Scientist: The target is the NADAR domain-containing protein, with this sequence: MHVVPKFEGDYFFLSNFYEAPIIFSSPILAPGEDGLKFMTGEHAFQAAKIHAMDPVDKQARMNYVVSVANAPTPSKAKYLGRSVKIDLDKWDSIKDECMREVVFQKFLQHPELRTQLRATGSAMLVEGNTWGDTYWGRADGKGYNKLGAILMEVRGWWHWQARRNQPEMGS

The starting minibinder is: MSQKSKFRFKSFLFKLHRRYNQLRANGGSEEDFEELFSPEIKEEMKKKYKKFFPGSDDFEEFLEKFKKRLR

A model of the two together, with the target as the first chain:
């Protein structure tokens, strides 16, 4: 079994910190908002916290999303996401689906990254890290590796899509 | 056709593909497979399909092809 144990070097494109601009609109972002560009998956993921903010204060929600979109680095986007007040139970209930959508759109919107993802074949993709994230990745050999699992699901979709384009099947 | 319609339709299809893979991994029956395509799911799928292909009238043909390809 082949394992990619960390998203670095030739595999850095798998990281949420990799610069691959992603365009999002409702419903993952603010209602009525259209075409915001998020420079990395981390920016987009932190912006998705809008869905766990108080829905009554539309201006606060819009201000948050725009501030994340304008963050100069994925680290700053992550910091903004740590600072925003959200319903934690609501966020815990939706965060996996939010990450799944972010990762899916990243590879939908960047065909060159899609090719690289497919080239990882059937390798186990692991977000190994030294900062203790055991939910999205693995630290010290421990963790759920939810990001890696999502990446492998999205990879499976693109392998499946490639199979359906047989010449004899037509349009 | 707008980029939003494309992104939303493709995401919807990805979610169905994922649900099918989970069903297959759990040993689901043909009845379980048909339940993935509840009337509510079909209606939502049709709405997104028509936004991606404005003016189309071939949704049922697309649906049957998509179901066959999931296998």
């Amino acid at each position: 079994m082949h394992v990619v144990p960390k998203f670095e070097g030739d595999y850095f494109f798998l990281s949420n910190f990799y610069e691959a601009p992603i365009i999002f609109s409702s419903p993952i972002l603010a209602p009525g908002e259209d075409g915001l560009k998020f420079m990395t998956g981390e920016h987009a993921f932190q912006a998705a916290k809008i869905h766990a903010m108080d829905p009554v204060d539309k201006q606060a929600r819009m201000n948050y999303v725009v501030s994340v979109a304008n963050a100069p680095t994925p680290s700053k986007a992550k910091y903004l996401g740590r600072s925003v007040k959200i319903d934690l139970d609501k966020w815990d209930s939706i965060k996996d689906e939010c990450m799944r959508e972010v990762v899916f759109q990243k590879f939908l919107q960047h065909p060159e990254l899609r090719t690289q993802l497919r080239a990882t074949g059937s390798a186990m993709l692991v977000e190994g890290n030294t900062w203790g994230d055991t939910y999205w990745g693995r630290a010290d050999g421990k963790g759920y590796n939810k990001l890696g699992a999502i990446l492998m699901e999205v990879r499976g979709w693109w392998h499946w899509q490639a199979r359906r384009n047989q010449p004899e099947m037509g349009s | 056709m707008s980029q939003k319609s494309k992104f939303r339709f493709k995401s919807f299809l990805f979610k169905l593909h994922r649900r099918y893979n989970q069903l297959r991994a759990n040993g689901g029956s043909e009845e379980d497979f048909e339940e993935l395509f509840s009337p509510e799911i079909k209606e939502e799928m049709k709405k997104k399909y028509k936004k991606f292909f404005p003016g189309s009238d071939d949704f049922e043909e697309f649906l049957e092809k998509f179901k066959k390809r999931l296998r």

Colleague: Every structure and effect we discuss is computed, and none has been confirmed by experiment.

Scientist: What does F14L do in the binder's first helix?

Colleague: The modelled interface deteriorates sharply. The binder's Phe14 nestles among the target's Arg100, Phe104, Val154 and Trp157, whereas the leucine mutant cannot be placed reliably. Leucine is hydrophobic too, but probably lacks the size and flat face to fill that site. The starting design remains the baseline.

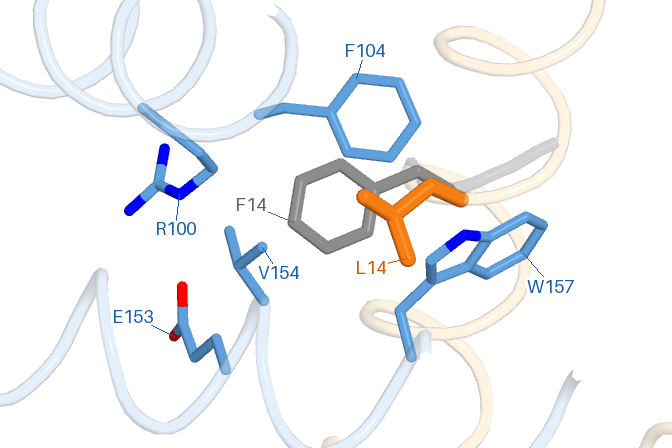
F14L overlaid on the baseline pose near the target's Arg100, Phe104, Val154 and Trp157, with the old side chain gray, the new one orange and target residues blue. In every panel, a dashed line is a polar contact in that particular model; only those that persist from model to model count as bonds in the text.

Scientist: And next door, L13W?

Colleague: It is predicted to be very harmful, and is dropped. The binder's Leu13 rests against the target's Trp157. With tryptophan there, no dependable binding arrangement emerges. The larger ring may not fit, though there are no new contacts to check that against.

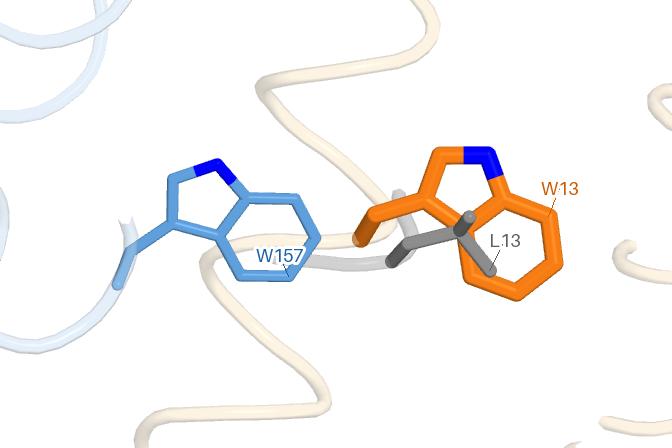
L13W superimposed on the baseline pose, beside the target's Trp157.

Scientist: How does F14M fare?

Colleague: It comes out far behind in the prediction, with its position on the target uncertain. Methionine is flexible and greasy, yet it does no better than leucine at standing in for Phe14. That suggests the target's Phe104 and Trp157 favor an aromatic partner, so phenylalanine stays.

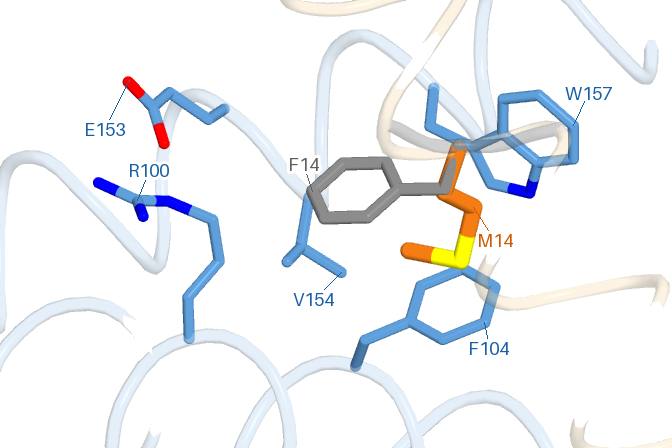
F14M overlaid on the baseline pose, among the target's Arg100, Phe104, Val154 and Trp157.

Scientist: What about R69Y, in the binder's fourth helix?

Colleague: That is expected to reduce affinity greatly. The binder's Arg69 lies against the target's Trp160 and Arg164, uncomfortably close to the latter's positive charge. Tyrosine would remove the repulsion, but the mutant finds no convincing placement and is discarded. Perhaps a rigid ring is hard to accommodate here.

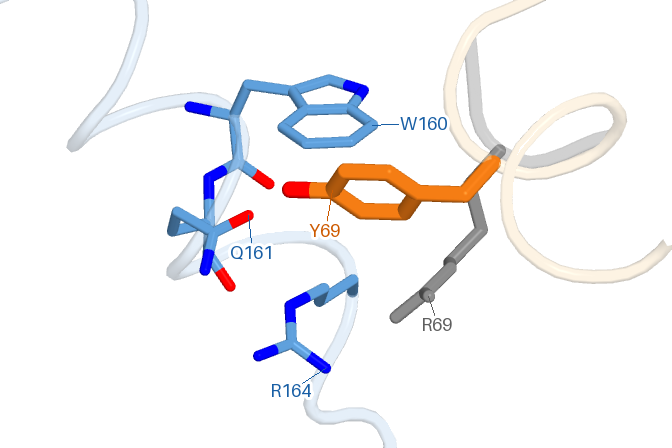
R69Y set on the baseline pose, near the target's Trp160, Gln161 and Arg164.

Scientist: What happens with H17M?

Colleague: Binding is predicted to weaken markedly. The binder's His17 touches the target's Trp157 and Trp160, and methionine leaves the complex poorly defined. A flat ring plausibly suits those tryptophans better than a flexible chain. The baseline holds.

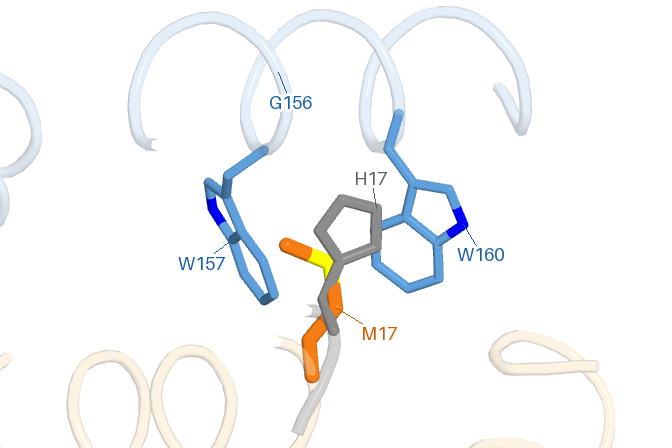
H17M with the target's Gly156, Trp157 and Trp160.

Scientist: How does L13Q compare?

Colleague: It falls far behind in the prediction, without a trustworthy pose. Glutamine puts a polar amide where the binder's leucine covers the target's Trp157. Given the tryptophan result too, a modest hydrophobic side chain seems to suit this baseline, and Leu13 stays.

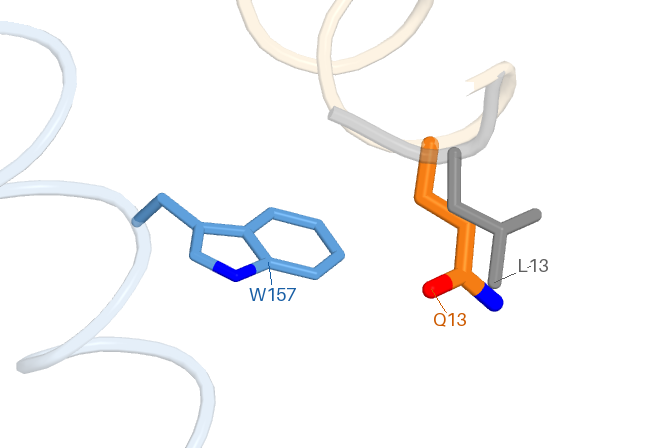
L13Q overlaid on the baseline pose, next to the target's Trp157.

Scientist: And K65H, in the fourth helix?

Colleague: It is predicted to be strongly harmful, so it is left out. The binder's Lys65 has no lasting contact with the target, yet histidine makes the whole placement uncertain. The contacts don't explain this. The starting pose may simply be fragile, which calls for caution about the chemical explanations so far.

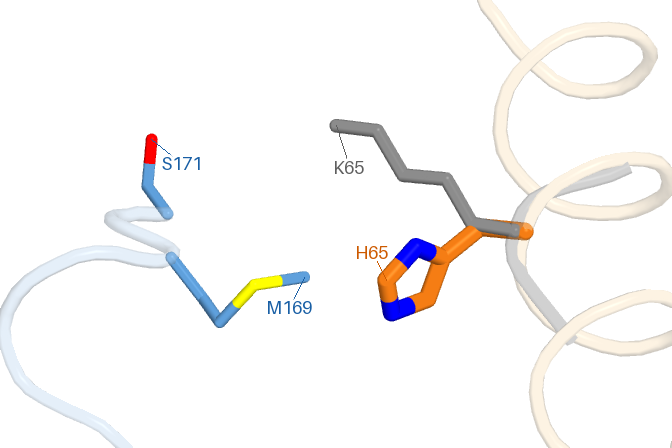
K65H superimposed on the baseline pose, with the target's Met169 and Ser171.

Scientist: What comes of K10D+F14I?

Colleague: The modelled interface deteriorates badly, and neither mutation is kept. The binder's Lys10 leans on the target's Phe104 and Leu108, probably through its hydrocarbon stretch. Aspartate shortens that stretch and reverses the charge, while isoleucine removes the Phe14 ring. No reliable complex results, and the blame cannot be divided between them.

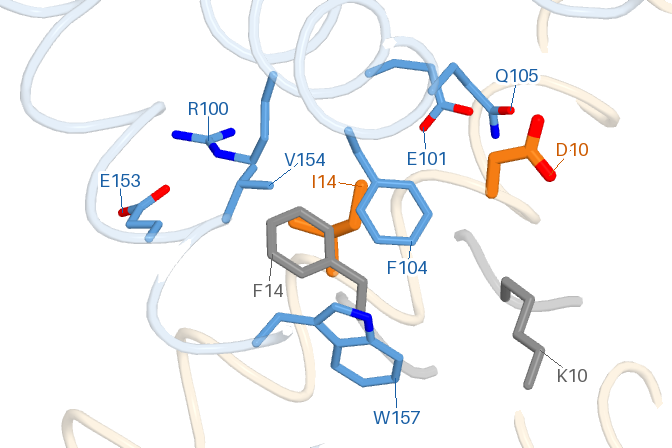
K10D+F14I overlaid on the baseline pose, near the target's Arg100, Glu101, Phe104 and Trp157.

Scientist: What does M1S do, at the binder's N-terminus?

Colleague: The modelled interface improves greatly, and this mutant becomes the baseline. Neither methionine nor serine holds a steady target contact in this comparison. Far along the binder, Arg69 newly touches the target's Gln166, but that hardly explains so large a gain. Serine often caps the start of a helix, so it might steady the first helix, though that is conjecture.

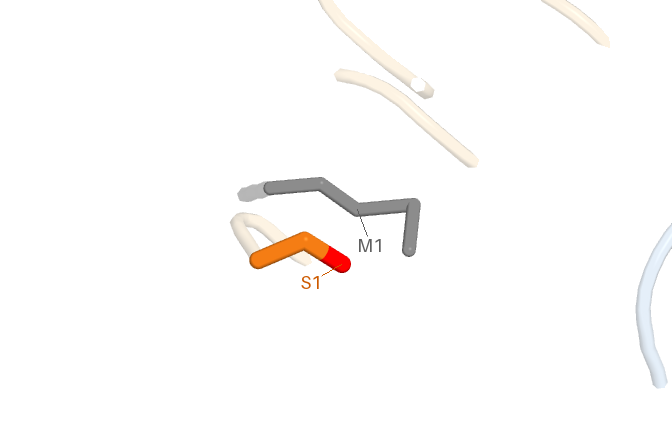
M1S, with no target residue near enough to be drawn.

Scientist: On that baseline, what about R69A?

Colleague: It is predicted to be harmless, with no real gain. The binder's Arg69 now hydrogen-bonds to the backbone of the target's Trp160 and touches Trp160, Arg164 and Gln166. Alanine loses the last two, but still meets Trp160 and bonds to it through its own backbone. The binder's Arg8 also gains a hydrogen bond to the target's Ser25. The long side chain looks dispensable, but the baseline is unchanged.

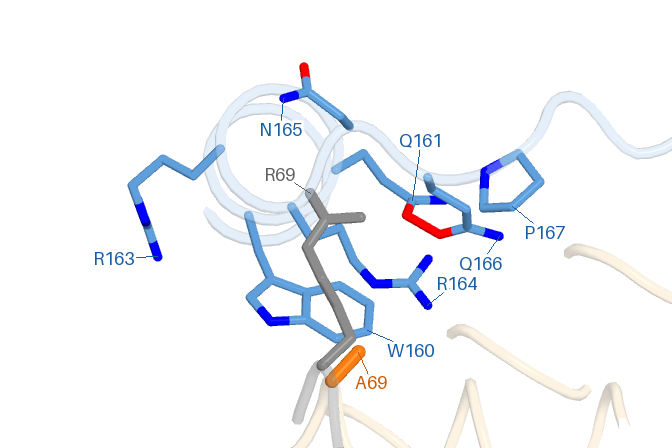
R69A with the target's Trp160, Arg164 and Gln166.

Scientist: And its neighbor, with L70Y?

Colleague: Affinity is expected to drop steeply. The binder's Leu70 sits against the target's Trp160, and the tyrosine mutant has no well-defined place on the target. A longer, stiffer side chain with a polar tip may fit that spot poorly. Leucine is retained.

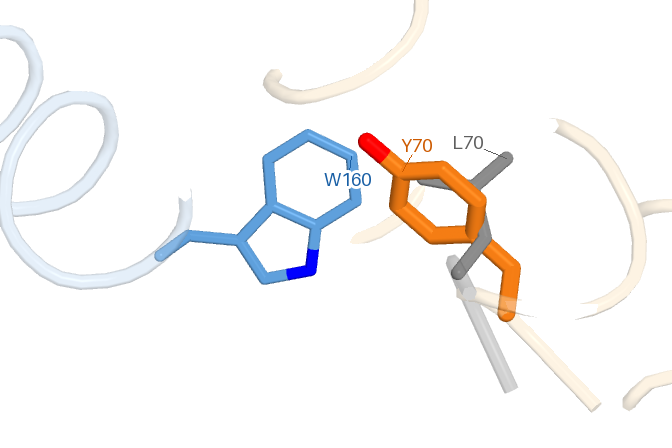
L70Y set on the baseline pose, beside the target's Trp160.

Scientist: What is the effect of R69K?

Colleague: The prediction comes out about level. The binder's Lys69 hydrogen-bonds through its backbone to the target's Trp160 and Arg163, and through its side chain to the backbones of Trp160 and Gln161. It touches Trp160 and Asn165, giving up Arg164 and Gln166. Extra hydrogen bonds bring no advantage, perhaps because water competes for them, so Arg69 stays for now.

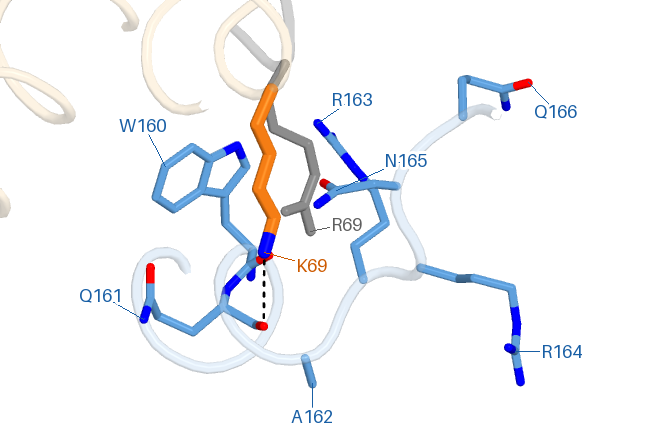
R69K among the target's Trp160, Gln161, Arg163 and Asn165.

Scientist: How does H17W turn out?

Colleague: It is predicted to strengthen binding, and joins the baseline. The binder's Trp17 keeps histidine's contacts with the target's Trp157 and Trp160 and extends to Gly156. Glycine has no side chain, so it likely leaves room for the broader ring. With the methionine result, this points to a preference for aromatic surface. Elsewhere, the binder's Phe7 gains the target's Gly32, while Arg69 loses the target's Gln166.

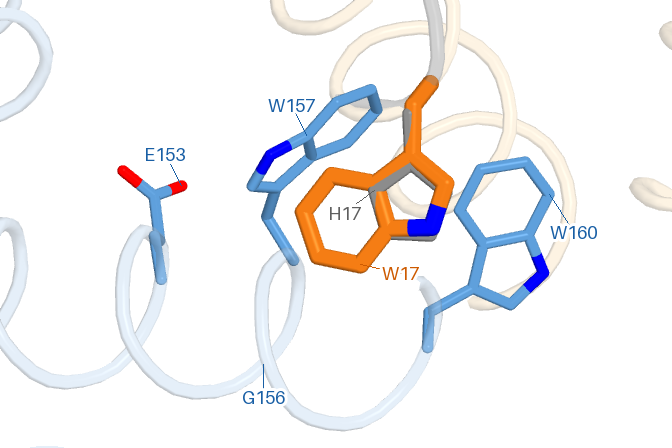
H17W with the target's Glu153, Gly156, Trp157 and Trp160.

Scientist: What about F7N+W17Q?

Colleague: The pair is predicted to be severely harmful and is not carried forward. The binder's Phe7 touches the target's Pro31, Gly32, Leu108 and Gln109, and its backbone hydrogen-bonds to Gln105. Swapping both Phe7 and Trp17 for polar amides leaves no credible pose. Lost hydrophobic surface is the likely cause, but either mutation could be responsible.

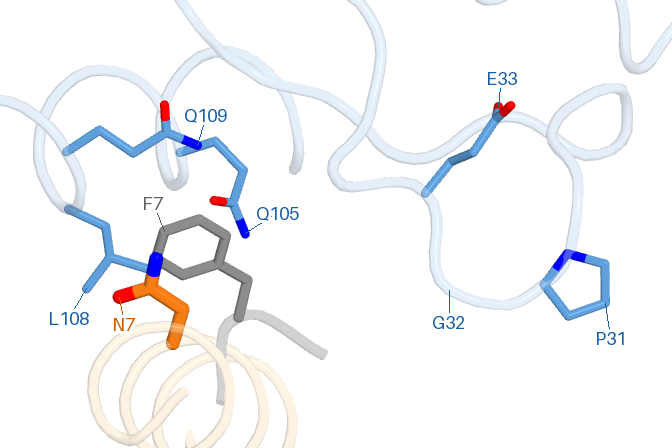
The F7N mutation, with the target's Pro31, Gly32, Gln105, Leu108 and Gln109.

Scientist: And K4L+R69D?

Colleague: Together they are expected to enhance affinity, and both enter the baseline. The binder's Lys4 touches the target's Gly32, whereas Leu4 reaches Phe24, Ser25 and Asp34, offering a nonpolar partner to the phenylalanine. The binder's Asp69 gives up arginine's packing and side-chain hydrogen bond with the target's Trp160, keeps its own backbone bond to that residue, and forms a salt bridge with Arg164.

Scientist: Which mutation matters more?

Colleague: Neither appears alone, so we can't tell. Both make chemical sense, and the gain comes despite the binder's Gln3 losing the target's Glu33, and Phe7 losing the target's Pro31 and Gly32.

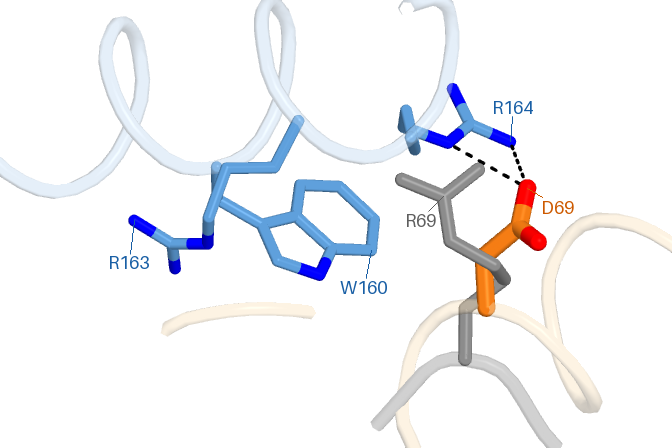
The R69D mutation, with the target's Trp160, Arg163 and Arg164.

Scientist: What does K10Q do?

Colleague: The modelled interface is essentially unchanged, so Lys10 stays. The binder's Gln10 meets the target's Phe104 and Leu108 just as lysine does. The positive charge therefore seems unnecessary, and the hydrocarbon portion of either side chain may be enough.

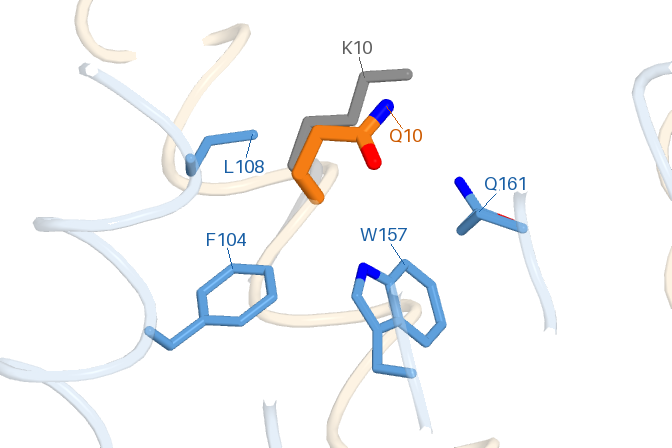
K10Q with the target's Phe104, Leu108, Trp157 and Gln161.

Scientist: And Q22A, in the first helix?

Colleague: It is predicted to be neither helpful nor harmful, and is not adopted. Neither glutamine nor alanine at this binder position keeps in touch with the target. The binder's Lys65 picks up a hydrogen bond to the backbone of the target's Arg164, without evident benefit.

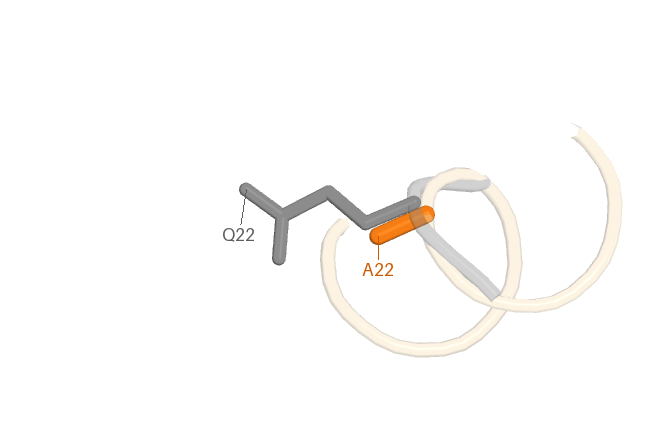
Q22A, with no target residue close enough to appear.

Scientist: Which design is best overall?

Colleague: The one carrying M1S+K4L+H17W+R69D. It comes out far ahead of the start in the prediction, with a confidently modelled interface in which the binder's Ser1 now touches the target's Asp34. Its sequence is: SSQLSKFRFKSFLFKLWRRYNQLRANGGSEEDFEELFSPEIKEEMKKKYKKFFPGSDDFEEFLEKFKKDLR

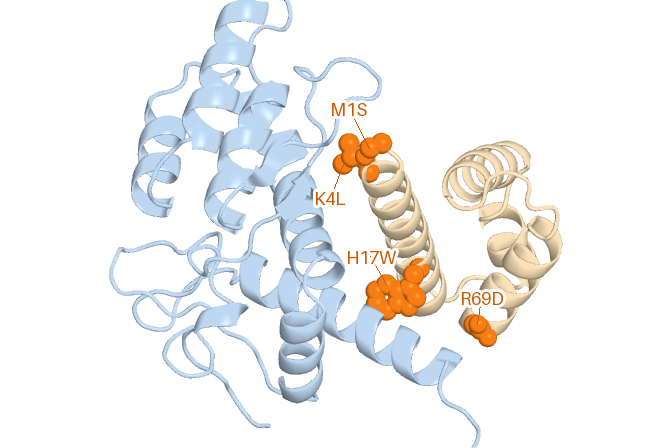
The whole final complex, with the target pale blue, the binder pale orange and the side chains that differ from the start as orange spheres.

Scientist: So what does this target want from a binder?

Colleague: The predictions favor covering its hydrophobic helical surface with aromatic rings from the binder's first helix. That means Phe14 against the target's Phe104, Val154 and Trp157, and Trp17 across Gly156, Trp157 and Trp160. The binder's Phe7 covers the target's Leu108, while Phe66 and Leu70 in the fourth helix rest on the target's Trp160. Binder position 10 takes lysine or glutamine.

Around that core, the binder's Arg8 and Ser11 hydrogen-bond to the target's Ser25 and Glu101, and Arg18 pairs with the target's Glu153, though none is varied here. The predictions also favor serine at the binder's N-terminus and, as a pair, leucine at 4 near the target's Phe24 and aspartate at 69 facing its Arg164.

They argue against leucine or methionine at binder position 14, methionine at 17, tryptophan or glutamine at 13, histidine at 65, tyrosine at 69 or 70, and polar amides at 7 and 17 together. Most of those warnings come from the possibly fragile starting design, so they may overstate how strict each position is.